A binder to this site on Immunity protein 51, from Actinomycetes, faces a mixed chemical problem: it has to cover hydrophobic side chains while finding partners for the charges around them, which are mostly acidic. The binder here is a nanobody, numbered sequentially along its chain. All structures and changes in binding are computed predictions, not measurements.

Target: MAHSQILDIASEHSLTFYCGDLPADPAVVAAQHEPNGYFWEGVATFVAPEIADRLDLDSEAGMFSASGSKTDCQALQAVLEPLIGSSEAISGVITRANEAGFEFDD

Starting nanobody: QVQLVESGGGLVQPGGSLRLSCVASGFTIRLYRINWFRQAPGKEREFVAGVRSSRGSTYYADSVKGRFTVSRDDAKNTVYLQMNSLKPEDTGVYYCKRVSYLPSRDLWGQGTQVTVSS

Folding the sequences together gives this model.
Amino acid sequence: MAHSQILDIASEHSLTFYCGDLPADPAVVAAQHEPNGYFWEGVATFVAPEIADRLDLDSEAGMFSASGSKTDCQALQAVLEPLIGSSEAISGVITRANEAGFEFDD
Amino acid sequence: QVQLVESGGGLVQPGGSLRLSCVASGFTIRLYRINWFRQAPGKEREFVAGVRSSRGSTYYADSVKGRFTVSRDDAKNTVYLQMNSLKPEDTGVYYCKRVSYLPSRDLWGQGTQVTVSS
């Protein structure tokens, strides 16, 4: 089941999802992070930097938001949905971020 | 070709300052984390400082907080490390690194030598 949606606003698309009640949240909290929109912007820029570069990331604590072309929104959605939906998957990303020296802005 | 090139190292007295540059070629630094590391003789590379790509936040190893400042100039595709109040313990080769989710895609510069000695 998808946790995010892509909204069509005029000629622009937005990938969005609410934060705070995702299957990933227990693993994020266990790793000493806040599972907010800023955390997920970090995830997006870490795992998919080129896609994220083409999007306008404008999240808030309660919601992730990335705007741009439909193609880029769909591509980012395909990357993030497995992570949003799985404590195991996001734990792996956080572990790699710690190893790589990537700092989240949560 | 994708590369990082450090410069600005040298010999400086304790208490002195240096400014290192890390110039990126073949990619834009705008959305990447570019971190500074250093390696003293006989030791492992250690994290020094980094700058976030999207919000401009910076972060530092405890040993350099208050003395070092990292910054970026996206127009020049360059990251800087301003090092003040240098100590002999800061001696080493300083590297910049493009952080990647996939370890095989990590990118390191060649390094620039910093020597802090009386």

Each candidate is compared with the parent, the best design so far. Substituted positions are the binder's, and the residues they contact are the target's.

The first candidate changes Y to F at position 32 (CDR1), V to T at 99 and S to P at 100 (both CDR3). Y32 hydrogen-bonds to target E50, V99 rests against F46, A100 and F102, and the S100 backbone bonds to R96. Predicted affinity decreases sharply. No reliable pose emerges; the lost hydroxyl, the added polarity and proline's constrained backbone could each contribute.

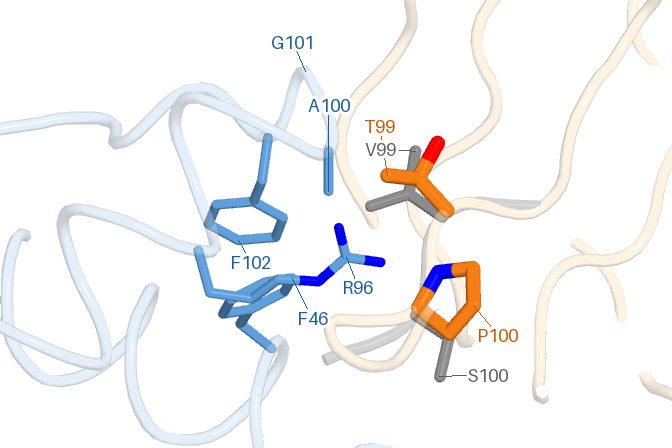
V to T at 99 and S to P at 100, overlaid on the parent's pose near target F46, R96 and F102, with old side chains gray, new ones orange and target residues blue. The close-ups each come from a single predicted structure, whose polar contacts are dashed; some don't hold up in repeat predictions, and the text doesn't count them.

S to R at position 57 (CDR2) comes with L to Y at 102 (CDR3), replacing residues that only graze target D105 and R96, respectively. Predicted affinity decreases. The placement is uncertain, and the old contacts do not explain the loss.

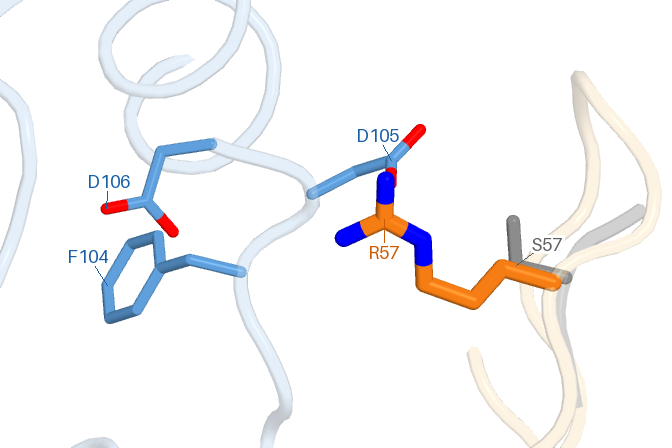
S to R at 57, overlaid on the parent's pose near target D105.

I to V at position 29 and I to M at 34, CDR1 sites without steady contacts, accompany Y to R at 101 (CDR3). Y101 lies against target F46, V47, V93 and R96, and its backbone bonds to R96. The decrease in predicted affinity is large. The model finds no dependable pose, perhaps because arginine puts positive charge on a hydrophobic patch beside R96.

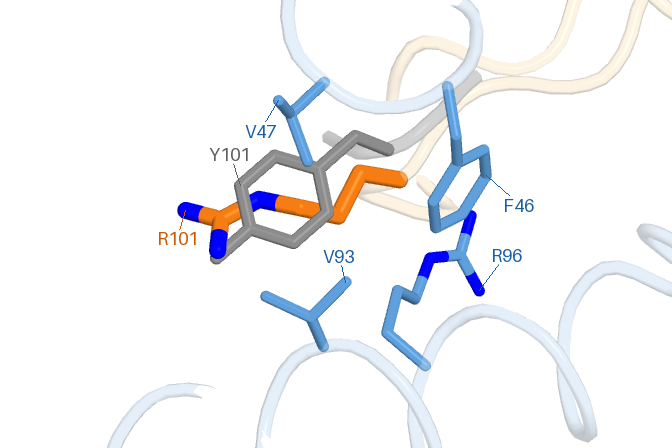
Y to R at 101, overlaid on the parent's pose near target F46, V47, V93 and R96.

Y to R at position 101 returns with R to K at 52 (CDR2) and K to R at 97 (CDR3). R52 forms a salt bridge with target E103 and bonds to the F104 backbone, while K97 brushes A100. Predicted affinity again decreases steeply. The binder is not reliably placed, and suspicion falls on the shared R101.

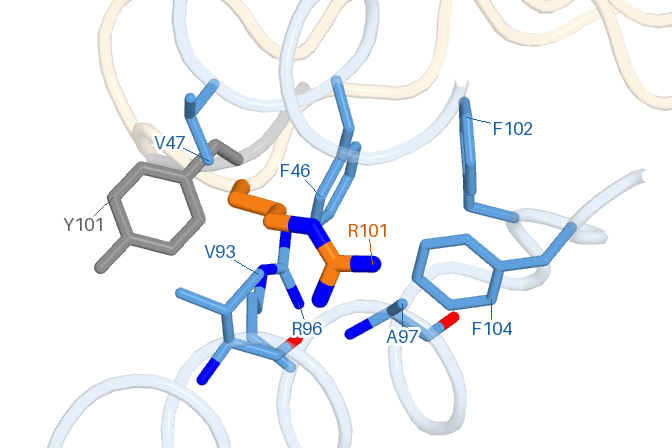
Y to R at 101, overlaid on the parent's pose beside target F46 and R96.

Another candidate pairs S to T at position 57, near target D105, with Y to L at 101, on the hydrophobic patch. Predicted affinity decreases greatly. No pose is trustworthy, but leucine may be a poor match for a surface covered by a flat ring.

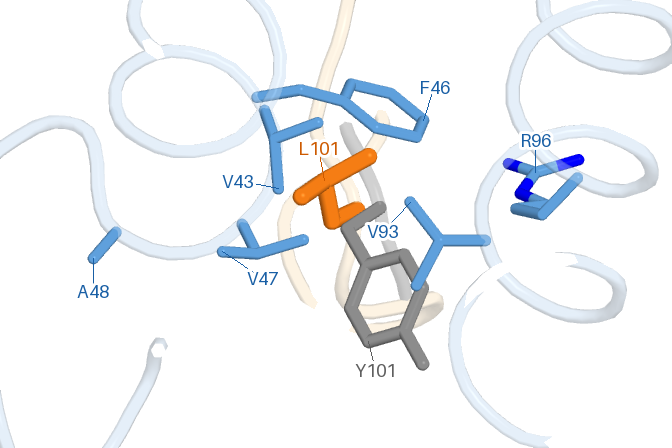
Y to L at 101, overlaid on the parent's pose near target F46, V47 and V93.

In CDR1, R to S at position 30 and N to S at 35 replace a salt bridge partner of target D53 and a hydrogen bond partner of the G101 backbone. The result is a decrease in predicted affinity. The pose is unresolved; serine is probably too short for either role.

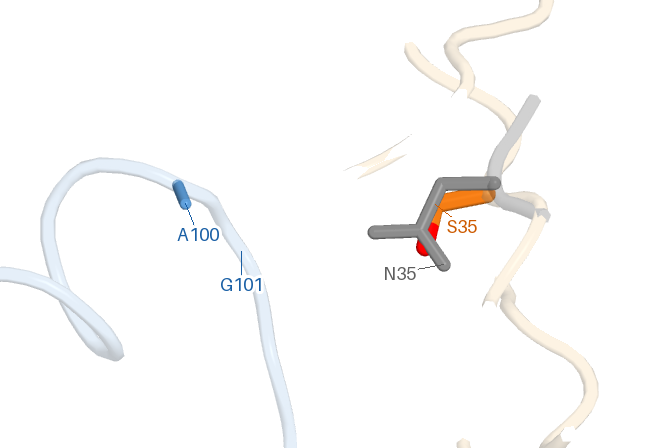
N to S at 35, beside target A100 and G101.

Next come R to M at position 33 (CDR1), S to T at 57 and Y to W at 59 (CDR2). R33 touches target F102 and bonds to the E103 backbone, S57 grazes D105, and Y59 touches E103 and bonds to the G101 backbone. Predicted affinity increases greatly, and all three substitutions enter the parent. M33 lies against F102 and E103, T57 hydrogen-bonds to D105, W59 rests on E103, and binder R52 now reaches F102. Better nonpolar cover and the new bond may both help, though their shares cannot be separated.

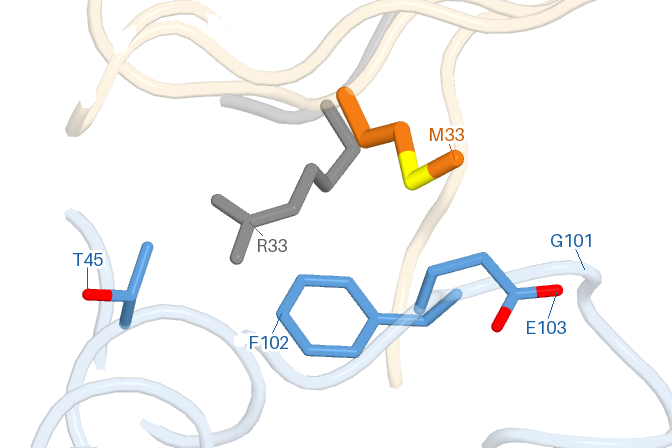
R to M at 33, beside target F102 and E103.

Within CDR3, K to Y at position 97 joins S to L at 100 and P to E at 103. In this parent K97 bonds to the target A100 backbone, while S100 and P103 contact R96. Predicted affinity decreases markedly. No clear pose results, possibly because the loop loses both an anchor and proline's stiffness.

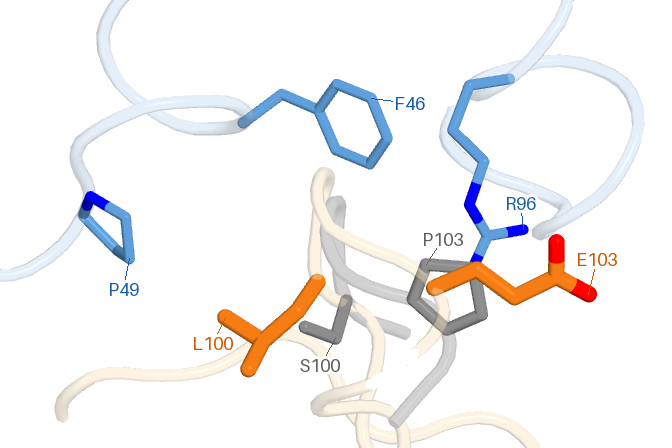
S to L at 100 and P to E at 103, near target F46 and R96.

W to Y at position 59, Y to L at 101 and R to L at 105 (CDR3) alter the residues on target E103, on the hydrophobic patch and in a salt bridge with E50. A large decrease in predicted affinity follows. Y59 still touches E103, but L101 no longer lies against V93 or R96, keeping only its backbone bond to the latter, and L105 loses contact. Reduced cover and the missing charge pair are likely costs.

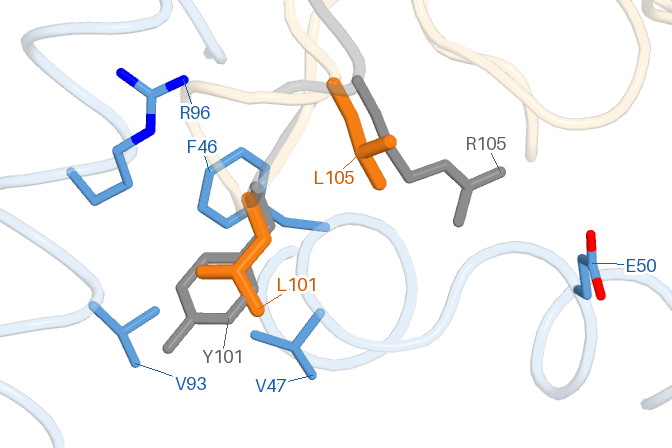
Y to L at 101 and R to L at 105, near target F46, V47, E50 and R96.

W to E at position 59, K to R at 97 and Y to I at 101 change the partners of target E103, A100 and the patch. Predicted affinity decreases. The pose shifts: E59 loses contact, R97 sits near target R96, and I101 touches only F46. Like charges may repel at both 59 and 97.

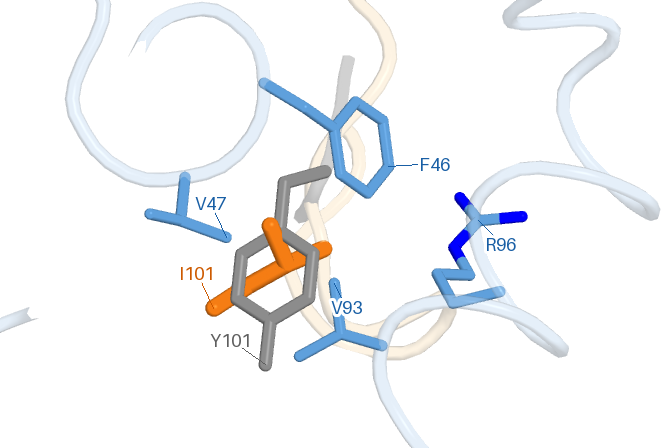
Y to I at 101, near target F46, V47, V93 and R96.

L to F at position 31 (CDR1), M to R at 33 and T to I at 57 replace residues touching target D53, F102 and E103, and D105, respectively. Predicted affinity decreases substantially. F31 stays on D53 and R33 regains its bond to the E103 backbone, but I57, lacking a hydroxyl, leaves D105, and binder Y32 loses its bond to E50. Those missing bonds may account for part of the drop.

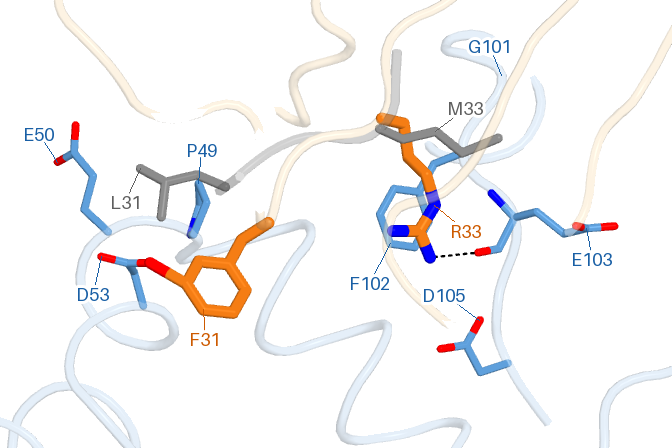
L to F at 31 and M to R at 33, near target D53, F102 and E103.

M to K at position 33, N to W at 35 and V to Y at 99 all involve residues facing the target stretch from A100 to E103. Predicted affinity decreases heavily. The complex cannot be modelled with confidence, and the two larger rings may crowd this close approach.

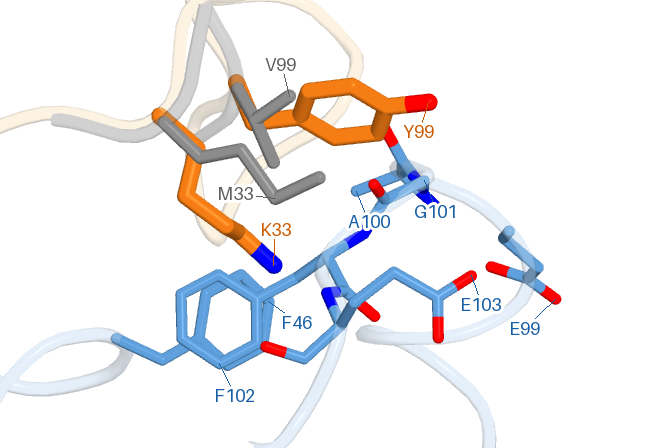
M to K at 33 and V to Y at 99, overlaid on the parent's pose near target A100, G101 and F102.

M to R at position 33, against target F102 and E103, is combined with Y to L at 101, on the patch. The candidate shows a steep decrease in predicted affinity. It has no reliable pose, and either substitution could be weakening nonpolar contact.

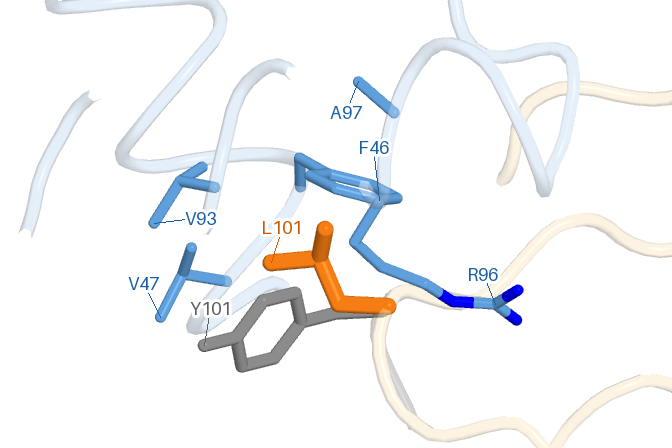
Y to L at 101, overlaid on the parent's pose beside target F46, V47 and R96.

N to G at position 35 and Y to S at 101 shrink the partners of target G101 and the patch. Predicted affinity decreases. G35 loses contact, while S101 touches F46 and V47 and bonds to the F46 backbone but misses V93. That new bond apparently cannot offset the combined losses.

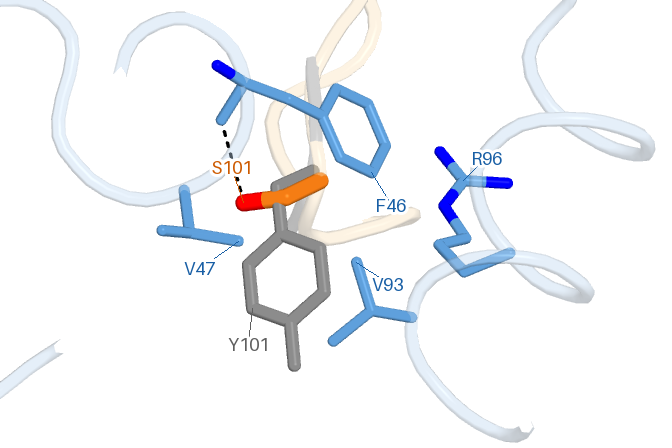
Y to S at 101, near target F46, V47, V93 and R96.

R to K at position 55 (CDR2) is tried with K to N at 97 and Y to E at 101. R55 touches target Y38 and D105 and pairs with E41, K97 bonds to A100, and Y101 covers the patch. Here predicted affinity decreases. In a shifted pose, K55 only brushes D105, N97 is disengaged, and E101 touches F46 and V47 without pairing with R96. Losing several anchors at once is the likely cause.

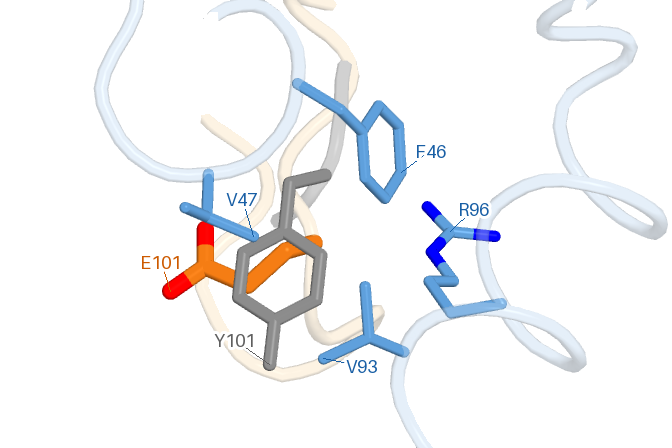
Y to E at 101, near target F46, V47 and R96.

Y to G at position 32 and T to G at 57 remove side chains that hydrogen-bond to target E50 and D105; Y32 also rests on P49. Predicted affinity decreases. Neither glycine keeps a steady contact, suggesting that at least one of these hydroxyl-bearing residues matters.

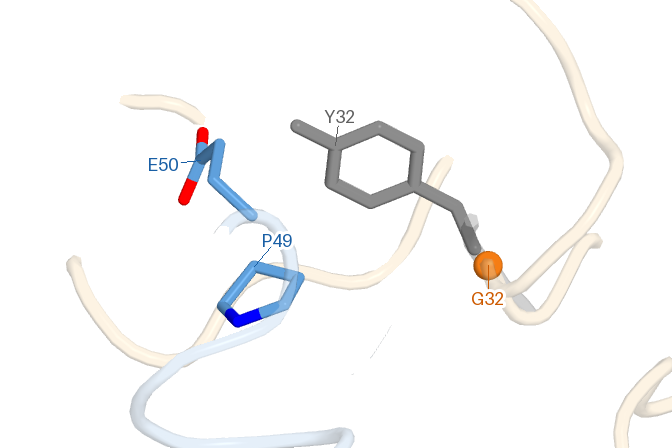
Y to G at 32, beside target P49 and E50.

M to Y at position 33, R to Y at 52 and L to W at 102 introduce aromatic rings. M33 and R52 both contact target F102 and E103, while L102 grazes R96. The decrease in predicted affinity is large. Y33 retains F102, but Y52 and W102 make only glancing contacts. Losing R52's bond to the E103 backbone probably hurts, with little gained from the extra bulk.

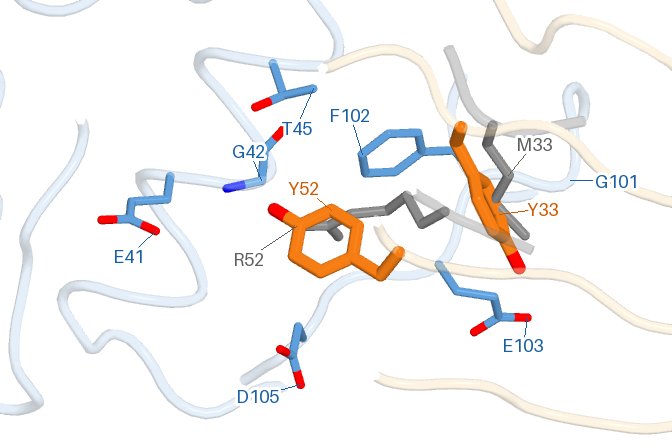
R to Y at 52 and M to Y at 33, near target T45, F102 and E103.

M to T at position 33 accompanies D to E at 106 (CDR3). M33 touches target F102 and E103, and binder D106 forms a salt bridge with R96. Predicted affinity increases greatly, and both substitutions are kept. T33 touches only F102, and E106 preserves the salt bridge. A more compact fit or a better reach to R96 is possible, but the contacts do not explain the gain.

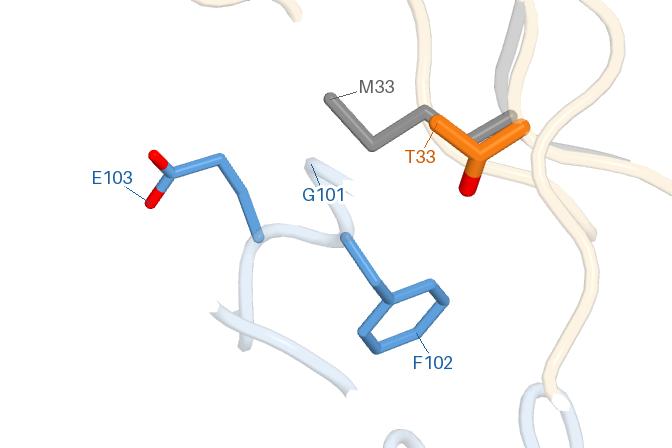
M to T at 33, beside target G101, F102 and E103.

This candidate is the best overall, with a confidently modelled interface and far higher predicted affinity than the start. It carries T33, T57, W59 and E106.

Final nanobody: QVQLVESGGGLVQPGGSLRLSCVASGFTIRLYTINWFRQAPGKEREFVAGVRSSRGTTWYADSVKGRFTVSRDDAKNTVYLQMNSLKPEDTGVYYCKRVSYLPSRELWGQGTQVTVSS

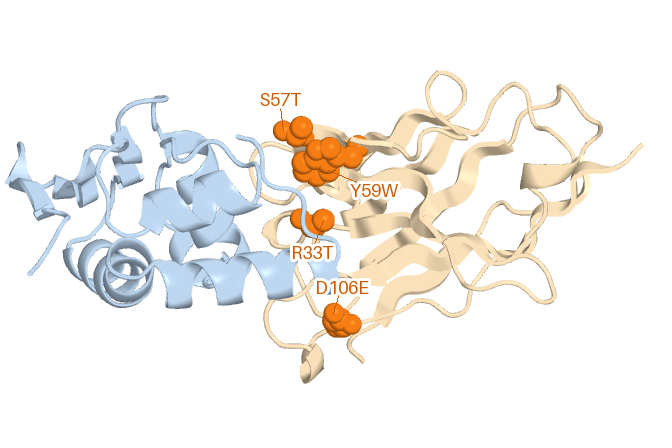
The whole final complex, with the target pale blue, the binder pale orange and side chains that differ from the start as orange spheres.

The predictions favor tyrosine at binder position 101, spanning target F46, V47, V93 and R96. Every candidate replacing it has lower predicted affinity, although no position is tested alone. Around target F102, they favor a modest, uncharged side chain at 33, valine at 99 and arginine at 52, with binder N35 and K97 bonding to the nearby target backbone and W59 resting on target E103.

The surrounding charges are best matched by binder R30, R55 and R105 opposite target D53, E41 and E50, hydroxyls at 32 and 57 for target E50 and D105, and glutamate at 106 for target R96. The predictions argue against added bulk at 33, 35 and 99, like charges facing each other, and stripping away these polar anchors.